# An antibody Fv against UPF0434 protein SCNRRL3882_5518

Our target is UPF0434 protein SCNRRL3882_5518: MKPDDPLLKILACPLDKGPLHLLAEEAGQEEALYNPRLRRRYPIVDGIPQLLPSSGEQVPDDEHEELLQRMAP

Our starting antibody Fv is: VH: QVQLVQSGAEVKKPGSSVKVSCKASGGTYDIITDSWVRQAPGQGLEYLGEVTSYRLFPNYNKKFKGRVTITADKSTSTAYMELSSLRSEDTAVYYCARRVTNLAYPDKESYYWGQGTMVTVSS VL: DVVMTQSPLSLPVTLGQPASISCRSSQSVLDSKGYSYLNWFQQRPGQSPRRLIYKASIRDSGVPDRFSGSGSGTDFTLKISRVEAEDVGVYYCMQTFFVPSTFGQGTKLEIK

Folding the sequences together gives this model.
């Protein structure tokens, strides 16, 4: 998924309906969509966002800090 | 070691706003999270929200429905909490707290508290 | 919000005796790596809080080894092996797994 993909402007978190942010693929880290407000991470599988509530993973406070470094300067 | 020094006590009228500052000194850290917690007289602790490494994505306790704004200024090492539309039940001591981590030692973190700022809201 | 329930709320203890404080969360705060995101704080009379324990069992720097934390998932315990006069105060648990972070009600420790 490209960082400027138009889909990012219309995708919403299934829990709060707010915007999702791309976590770009890095060494040892797969790409995902992130809700920094609720700290929920959703996988992207074969380029397809997995946006069921059950597909999300809760992110603890220390990992959230690391994910914020991956999002954008 | 880190010291957190907060701005002084404030007396406010209902409907106004207050902005509390929290200046950090000492230490250099890669990841910094500044949190705000309040304590009404004789009551327990209540989380307001936080901001990480001076980022634009603060986390807020939804109980405050957008009345809280948390910001930070890297150049002065100062965090801020602003609470708007004040009510008498907002009378409390407001604390800042800082969690710090260095990437060289990611499993070791430290946690510091400010001295507290009394905010009194009275008609 | 995740509700944190402490017991007892009032804990009178004789000097030199052990003390134990329970904290229960309404949802598991255990991550996939096996860490439970549960903190313990001490607030002495008239003072700011001080963190004692993080990730359920890790003692913060400068905290005496008579303080220990245990538990996982939803059930947690703070123990003081031998209570000293300086231990008087209110103890709070807090979870940081879910947003917002939430505190227990507090446990007031007093010397009999």
């Amino acid at each position: 998924m490209k960082p400027d993909d138009p889909l990012l402007k219309i995708l919403a978190c299934p829990l709060d309906k707010g915007p999702l942010h791309l976590l770009a693929e890095e060494a040892g880290q797969e790409e995902a969509l992130y809700n920094p407000r609720l700290r929920r991470r959703y996988p992207i599988v074969d380029g397809i966002p997995q946006l069921l509530p059950s597909s999300g993973e809760q992110v603890p406070d220390d990992e959230h800090e690391e994910l914020l470094q991956r999002m954008a300067p | 070691q880190v010291q957190l020094v907060q701005s002084g006590a404030e007396v406010k009228k209902p409907g106004s706003s207050v902005k509390v500052s929290c200046k950090a000194s000492g230490g250099t850290y890669d990841i910094i999270t500044d949190s705000w917690v309040r304590q009404a007289p004789g009551q327990g602790l209540e989380y307001l929200g936080e901001v990480t490494s001076y980022r634009l994505f603060p986390n807020y306790n939804k109980k405050f429905k957008g009345r809280v704004t948390i910001t930070a200024d890297k150049s002065t090492s100062t965090a801020y909490m602003e609470l708007s539309s004040l009510r008498s039940e907002d009378t409390a001591v407001y604390y800042c707290a800082r969690r710090v981590t260095n990437l060289a030692y990611p499993d070791k973190e430290s946690y510091y508290w400010g001295q507290g700022t009394m905010v009194t809201v009275s008609s | 919000d995740v509700v944190m329930t402490q017991s007892p709320l009032s804990l009178p203890v004789t000097l030199g005796q052990p003390a134990s404080i329970s904290c229960r969360s309404s949802q598991s705060v255990l991550d996939s790596k096996g860490y439970s995101y549960l903190n313990w704080f001490q607030q002495r009379p008239g003072q700011s809080p001080r963190r004692l324990i993080y990730k359920a069992s890790i003692r913060d720097s400068g905290v005496p080894d008579r303080f220990s934390g245990s538990g996982s998932g939803t059930d947690f315990t703070l123990k003081i092996s031998r209570v000293e006069a300086e231990d008087v105060g209110v103890y709070y648990c807090m979870q940081t797994f879910f947003v917002p972070s939430t505190f227990g009600q507090g446990t007031k420790l007093e010397i009999k």

The site combines a target helix, carrying acidic Asp61, Asp62 and Glu65 and hydrophobic Leu68, with the stretches Pro36 to Arg39, Glu57 to Pro60 and Met71 to Pro73. Antibody residues take H: for heavy or L: for light, target residues take no prefix, and numbering is sequential along each chain.

All structures and binding outcomes here are computed, with no experiment behind them. Each step mutates the best design so far, which we call the reference.

## CDR-H2 and the surface around Leu68

Step 1 is H:Phe57→Thr + L:Lys55→His. The phenylalanine rests against Pro36, Leu68 and Met71, and the lysine forms a salt bridge with Asp62. The model's output is greatly impaired binding. No reliable pose emerges. Losing either the ring or the charge could be responsible, and we keep the starting design.

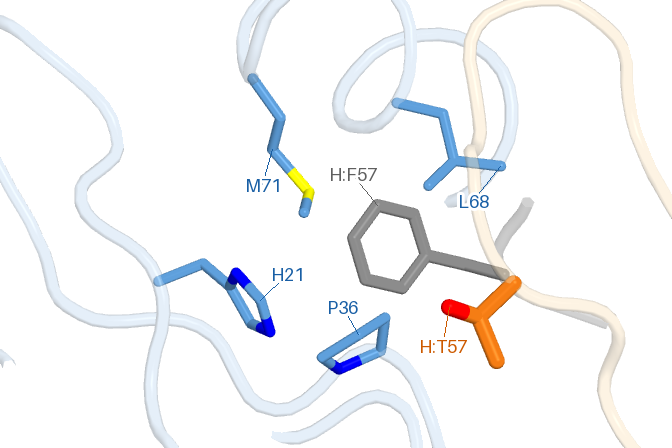
H:Phe57→Thr is overlaid on the earlier pose near Pro36, Leu68 and Met71, with the old side chain gray, the new one orange and target residues blue. Here and below, any dashes link polar atoms that lie close in one sampled model; the text goes by what most predictions agree on, which may be fewer bonds.

Step 2, H:Ser53→Trp, replaces a serine that has no lasting contact with the target. This variant is predicted to bind more favorably than the reference, and it takes over that role. The tryptophan makes no lasting contact either, but H:Tyr54 now meets Leu68 and H:Arg55 meets Met71. The benefit may be indirect, through the way the loop sits.

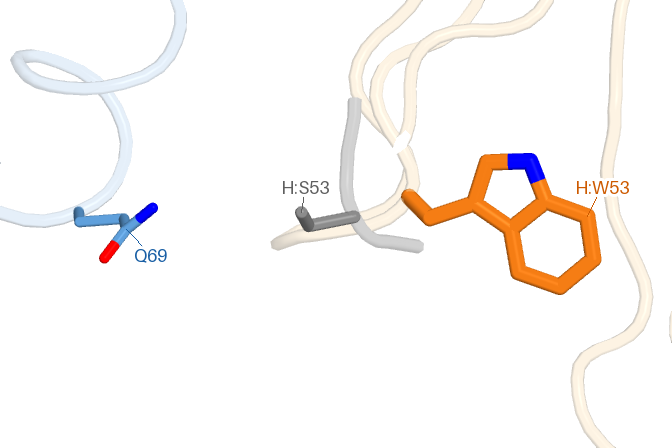
H:Ser53→Trp is shown with Gln69.

Step 3 is H:Thr52→Met + L:Ser32→His. The threonine touches Leu68, and the serine hydrogen-bonds to Glu57. Carrying both mutations, the antibody is expected to attach less firmly, so we drop them. The histidine keeps the Glu57 bond and the methionine reaches Glu65 and Leu68, but H:Tyr54 loses Leu68. Perhaps the longer side chain crowds its neighbor away.

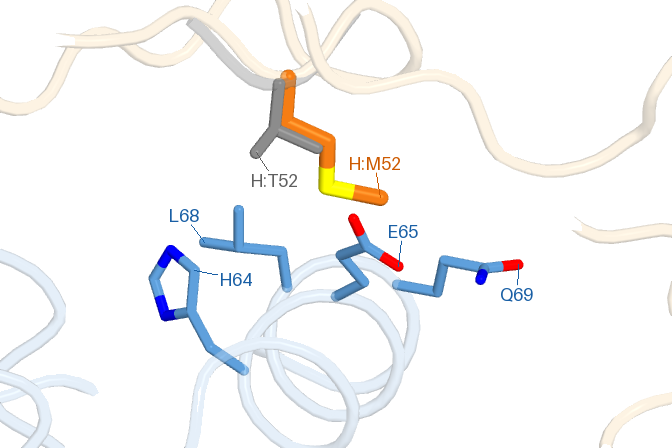
H:Thr52→Met is shown with His64, Glu65, Leu68 and Gln69.

## The helix and its neighboring loops

Step 4 is H:Asn59→Thr + L:Thr96→Arg. The asparagine hydrogen-bonds to the backbone of Pro36 and Arg37. L:Thr96 lies against Asp61, bonding to it through side chain and backbone, and its backbone also bonds to Arg39. Against the reference, the predicted outcome is a loss. H:Thr59 and H:Glu50 now engage Arg39, while L:Phe97 loses its bond there. The new arginine pairs with Asp61 but sits close to Arg39, so repulsion and lost backbone bonds may outweigh the new pairings.

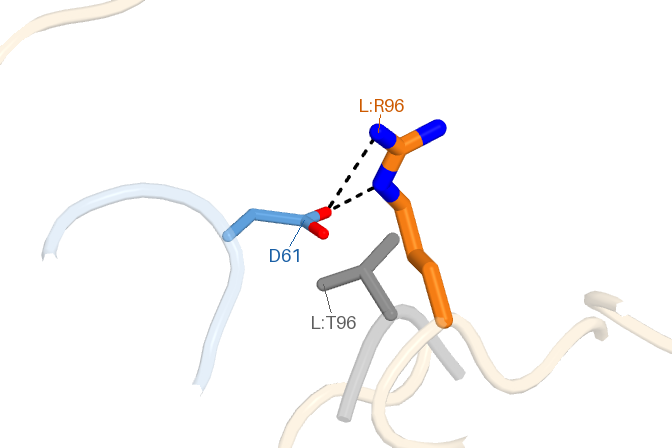
L:Thr96→Arg is shown with Asp61.

Step 5, H:Arg99→Asn, changes a CDR-H3 residue that forms salt bridges with Asp61 and Glu65 and bonds to the Asp61 backbone. What this does to computed binding is weaken it sharply. The model cannot place the variant with confidence. A short, neutral amide presumably cannot span those carboxylates as arginine does.

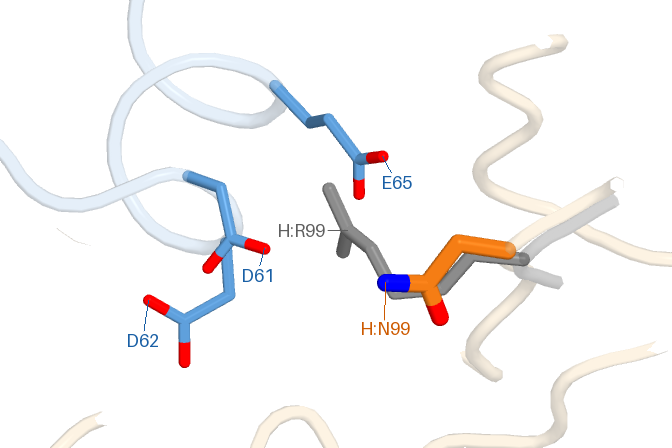
H:Arg99→Asn is overlaid on the earlier pose near Asp61, Asp62 and Glu65.

Step 6 is H:Arg55→Glu + L:Phe97→Gln. The arginine lies along Leu68 and Met71 and bonds to their backbone. The phenylalanine covers Gln58 and Pro60, with its own backbone bonded to Arg39 and Gln58. The model says this pair severely weakens the interface, leaving no trustworthy pose. Glutamate cannot donate hydrogen bonds to backbone carbonyls, and glutamine lacks a broad nonpolar face, so either could be the cause.

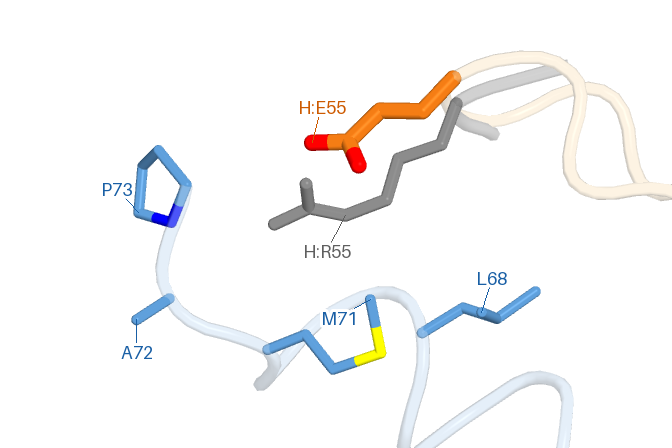
H:Arg55→Glu is overlaid on the earlier pose near Leu68, Met71, Ala72 and Pro73.

Step 7 is H:Phe57→Val, where the reference's ring contacts Pro36 and Leu68. The model reports impaired binding, so phenylalanine stays. Valine still touches both residues, but H:Asn59 loses its bond to Pro36 and leans on Arg37. The larger ring probably fills this space better and helps position that asparagine.

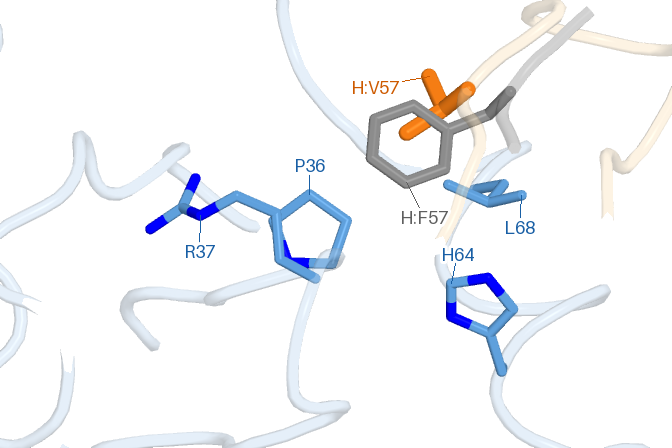
H:Phe57→Val is shown with Pro36, Arg37, His64 and Leu68.

## The light chain over Arg39, Gln58 and Pro60

Step 8, L:Phe98→Lys, replaces a ring that lies against Gln58. The variant is predicted to bind far less favorably than the reference, with no dependable pose. We can suspect both the lost aromatic surface and a new positive charge near Arg39.

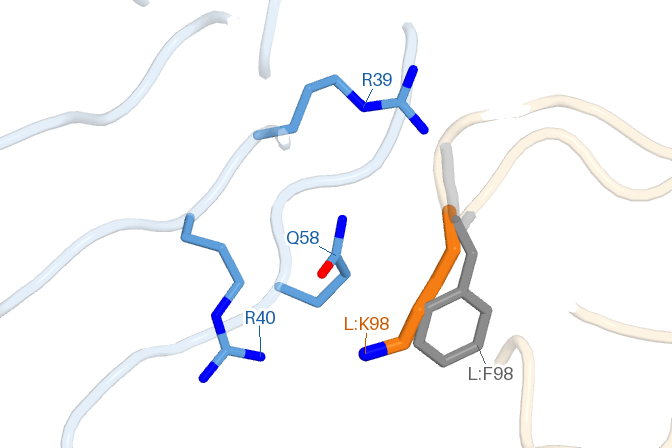
L:Phe98→Lys is overlaid on the earlier pose near Arg39, Arg40 and Gln58.

Step 9 is L:Phe97→Leu + L:Val99→Glu. The ring covers Gln58 and Pro60, and the valine nestles against Leu38 and Arg39. With these mutations, the antibody is predicted to attach much less firmly, and its placement becomes uncertain. Glutamate might look like a partner for Arg39, but burying a charge beside Leu38 could be costly, as could losing the ring.

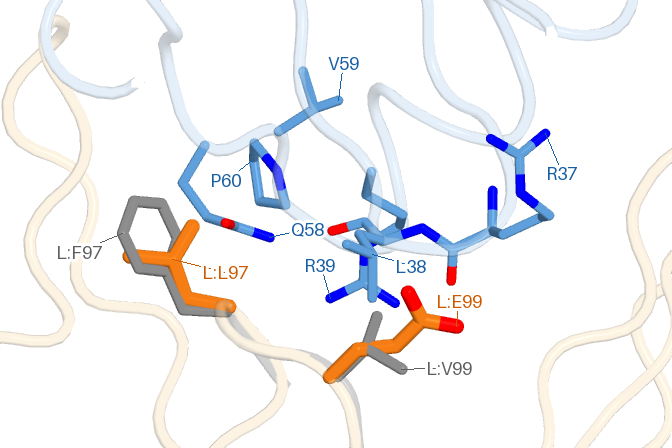
L:Phe97→Leu + L:Val99→Glu is overlaid on the earlier pose near Leu38, Arg39, Gln58 and Pro60.

Step 10, L:Thr96→Asp + L:Phe97→Ser, changes the threonine bonded to Asp61 and that same ring over Gln58 and Pro60. The computed outcome, relative to the reference, is a heavy loss. Without a credible pose, we can only infer that aspartate repels Asp61, that serine leaves a gap, or both.

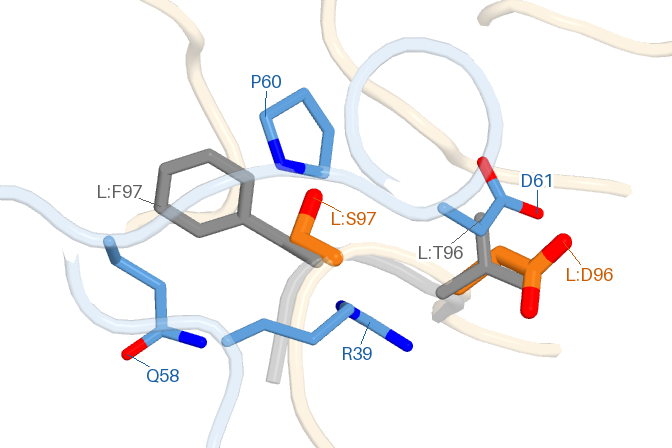
L:Thr96→Asp + L:Phe97→Ser is overlaid on the earlier pose near Arg39, Gln58, Pro60 and Asp61.

Step 11, L:Asp31→Leu, alters a CDR-L1 residue that only grazes Pro60. Its effect on predicted binding is to weaken it. Leucine does settle against Pro60, so the contacts do not explain the result. Our reference still carries only H:Ser53→Trp.

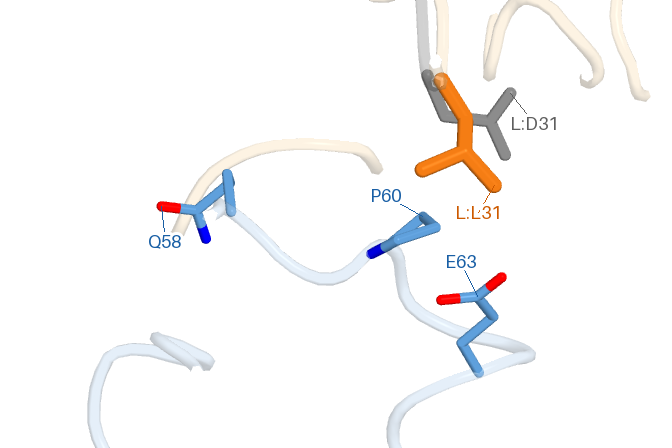
L:Asp31→Leu is shown with Gln58, Pro60 and Glu63.

## Along the helix, from Asp61 to Gln69

Step 12, H:Arg99→Tyr, returns to the arginine bridging Asp61 and Glu65. The model says this greatly weakens the interface, and it settles on no clear pose. Tyrosine is large and can hydrogen-bond, which suggests that size and polarity do not substitute for positive charge here.

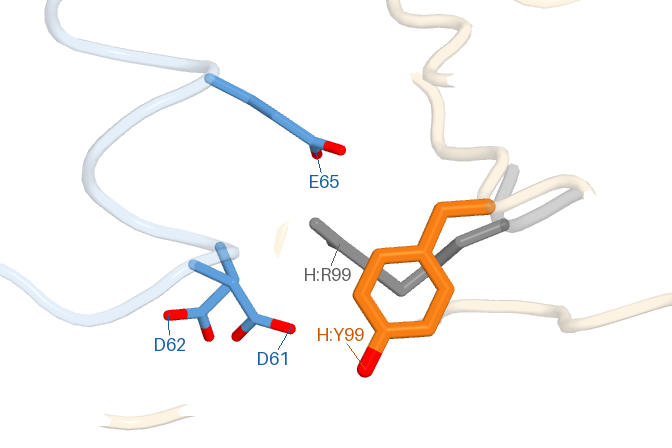
H:Arg99→Tyr is overlaid on the earlier pose near Asp61, Asp62 and Glu65.

Step 13, H:Tyr54→Val, replaces a ring that lies against Leu68 and Gln69. The model returns improved binding, and this becomes our reference. Valine touches the same residues, so the contacts alone give no explanation. A compact, branched side chain may simply fit the helix surface more easily.

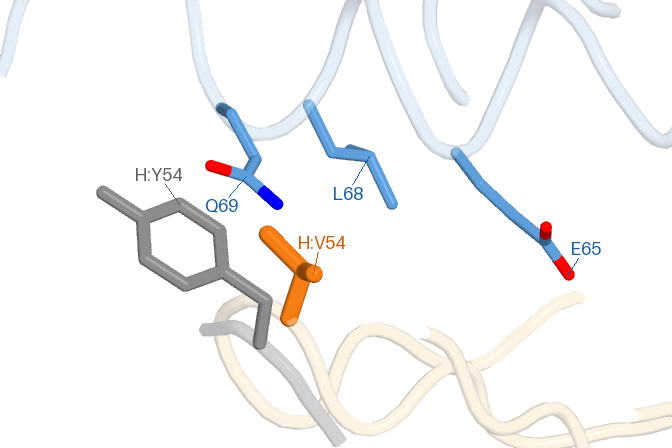
H:Tyr54→Val is shown with Glu65, Leu68 and Gln69.

Step 14 is L:Thr96→Glu, at the threonine that bonds to Asp61 and Arg39. From simulations of the complex, the variant is expected to bind much less favorably than the reference, and it has no well-defined pose. This time the mutation stands alone, supporting the idea that an acid here is repelled by Asp61.

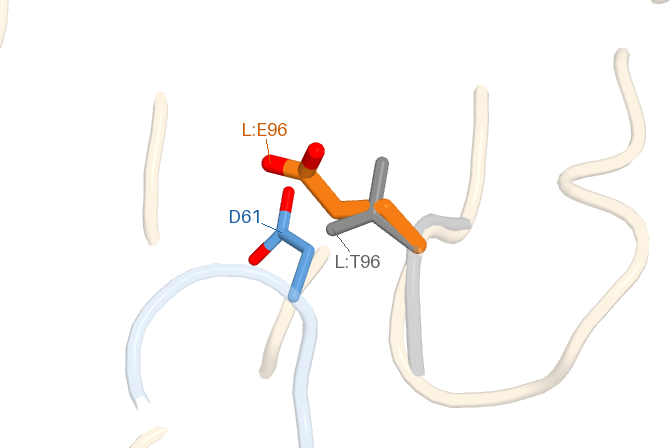
L:Thr96→Glu is overlaid on the earlier pose near Asp61.

Step 15 is H:Thr52→Val + H:Thr101→Arg. H:Thr52 now touches Glu65 and Leu68, while H:Thr101 has no persistent target contact. Carrying this pair, the antibody is expected to attach more firmly, and both mutations enter the reference. Valine keeps the threonine's contacts. The arginine lies against Asp62, bonds to its backbone and forms salt bridges with Glu65 and Glu66. That charge pairing is a plausible contributor, though we cannot separate the two mutations.

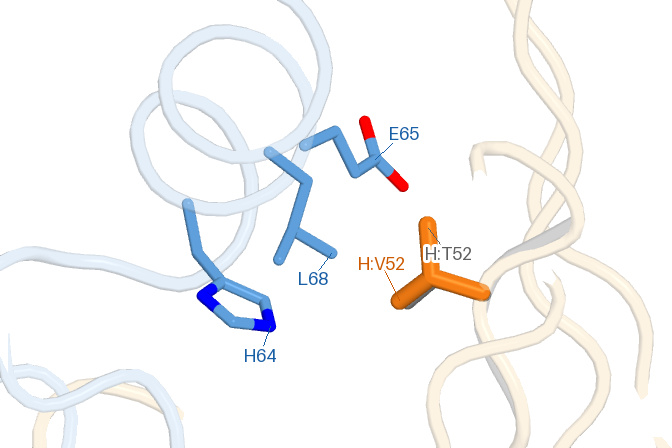
H:Thr52→Val is shown with His64, Glu65 and Leu68.

Step 16, H:Arg99→Thr, again changes the partner of Asp61 and Glu65. Compared with the reference, the modelled outcome is a loss, so arginine stays. Threonine makes no stable contact, and H:Arg101 no longer rests against Asp62. The drop is milder than with asparagine or tyrosine, possibly because H:Arg101 now supplies some positive charge.

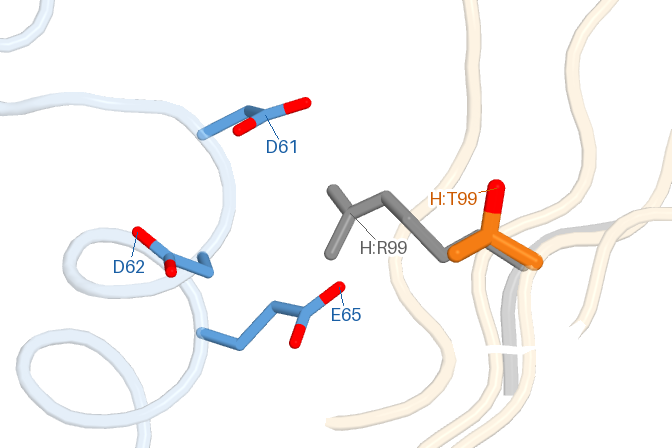
H:Arg99→Thr is shown with Asp61, Asp62 and Glu65.

## Between Arg39 and the start of the helix

Step 17 is H:Asn59→Asp + L:Thr96→Val. The asparagine bonds to His64 and the backbone of Pro36 and Arg37, and the threonine to Asp61 and Arg39. What the pair does to predicted binding is weaken it. The aspartate and H:Glu50 form salt bridges with Arg39, but valine touches Asp61 without hydrogen bonds. L:Phe97 also loses its Arg39 bond, and L:Val99 leaves Leu38. As in step 4, new salt bridges seem not to repay a disrupted hydrogen-bond network.

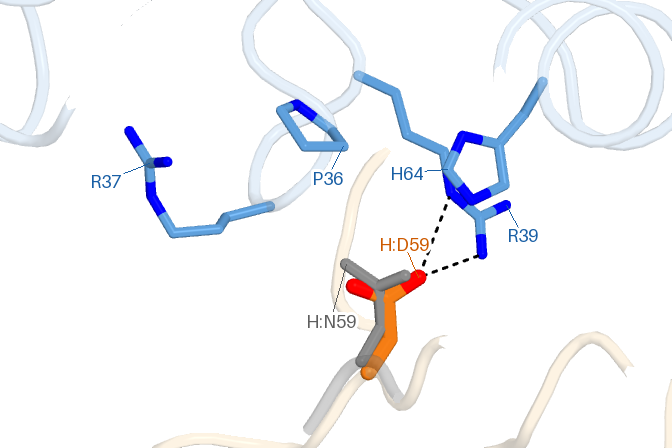
H:Asn59→Asp is shown with Pro36, Arg37, Arg39 and His64.

Step 18 is L:Tyr37→Asn + L:Phe98→Ser. The tyrosine covers Pro60 and Asp62 and hydrogen-bonds to the latter, while the phenylalanine meets Gln58. The model says the interface is far weaker, so the reference stands. Both smaller residues merely brush the target, and L:Thr96 loses its close fit and backbone bond with Asp61. The rings may help seat the neighboring residues as well as making contacts themselves.

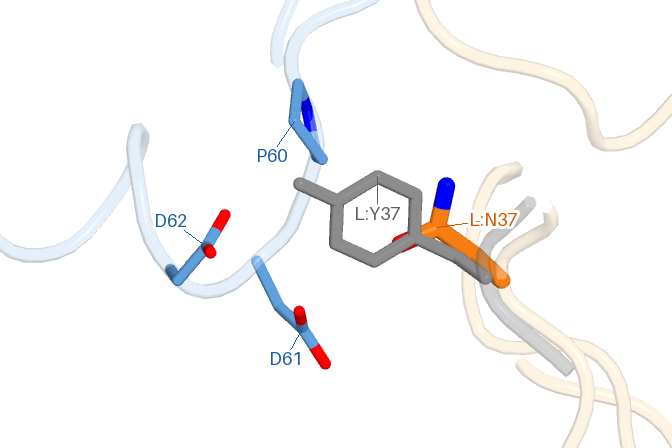
L:Tyr37→Asn is shown with Pro60, Asp61 and Asp62.

## The whole interface

The best design comes from step 15 and carries H:Thr52→Val + H:Ser53→Trp + H:Tyr54→Val + H:Thr101→Arg. Its interface is modelled with confidence, and its predicted binding is far better than that of the starting design.

Here is its sequence: VH: QVQLVQSGAEVKKPGSSVKVSCKASGGTYDIITDSWVRQAPGQGLEYLGEVVWVRLFPNYNKKFKGRVTITADKSTSTAYMELSSLRSEDTAVYYCARRVRNLAYPDKESYYWGQGTMVTVSS VL: DVVMTQSPLSLPVTLGQPASISCRSSQSVLDSKGYSYLNWFQQRPGQSPRRLIYKASIRDSGVPDRFSGSGSGTDFTLKISRVEAEDVGVYYCMQTFFVPSTFGQGTKLEIK

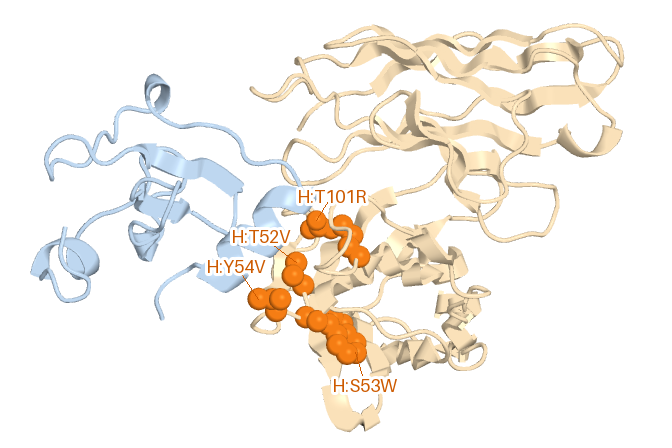
The whole final complex shows the target in pale blue and the antibody in pale orange, with side chains that differ from the start as orange spheres.

So what does this target want? Along the acidic helix, the predictions favor positive charge: H:Arg99 at Asp61 and Glu65, with H:Arg101 and L:Lys55 also pairing with acids, although those two are only varied alongside other mutations. Around Leu68, they favor compact side chains at H:52 and H:54, tryptophan at H:53 and a phenylalanine ring at H:57, flanked by H:Arg55 and H:Asn59 as donors to the target's backbone.

In the light chain, they favor small, neutral, hydrogen-bonding L:Thr96 at Asp61, aromatic rings at L:37, L:97 and L:98 over Gln58 and Pro60, and nonpolar L:Val99 beside Leu38, with much of this evidence again coming from paired mutations. They argue against charge at L:96, lysine at L:98, leucine at L:31, a neutral residue at H:99, and trading backbone hydrogen bonds for salt bridges to Arg39.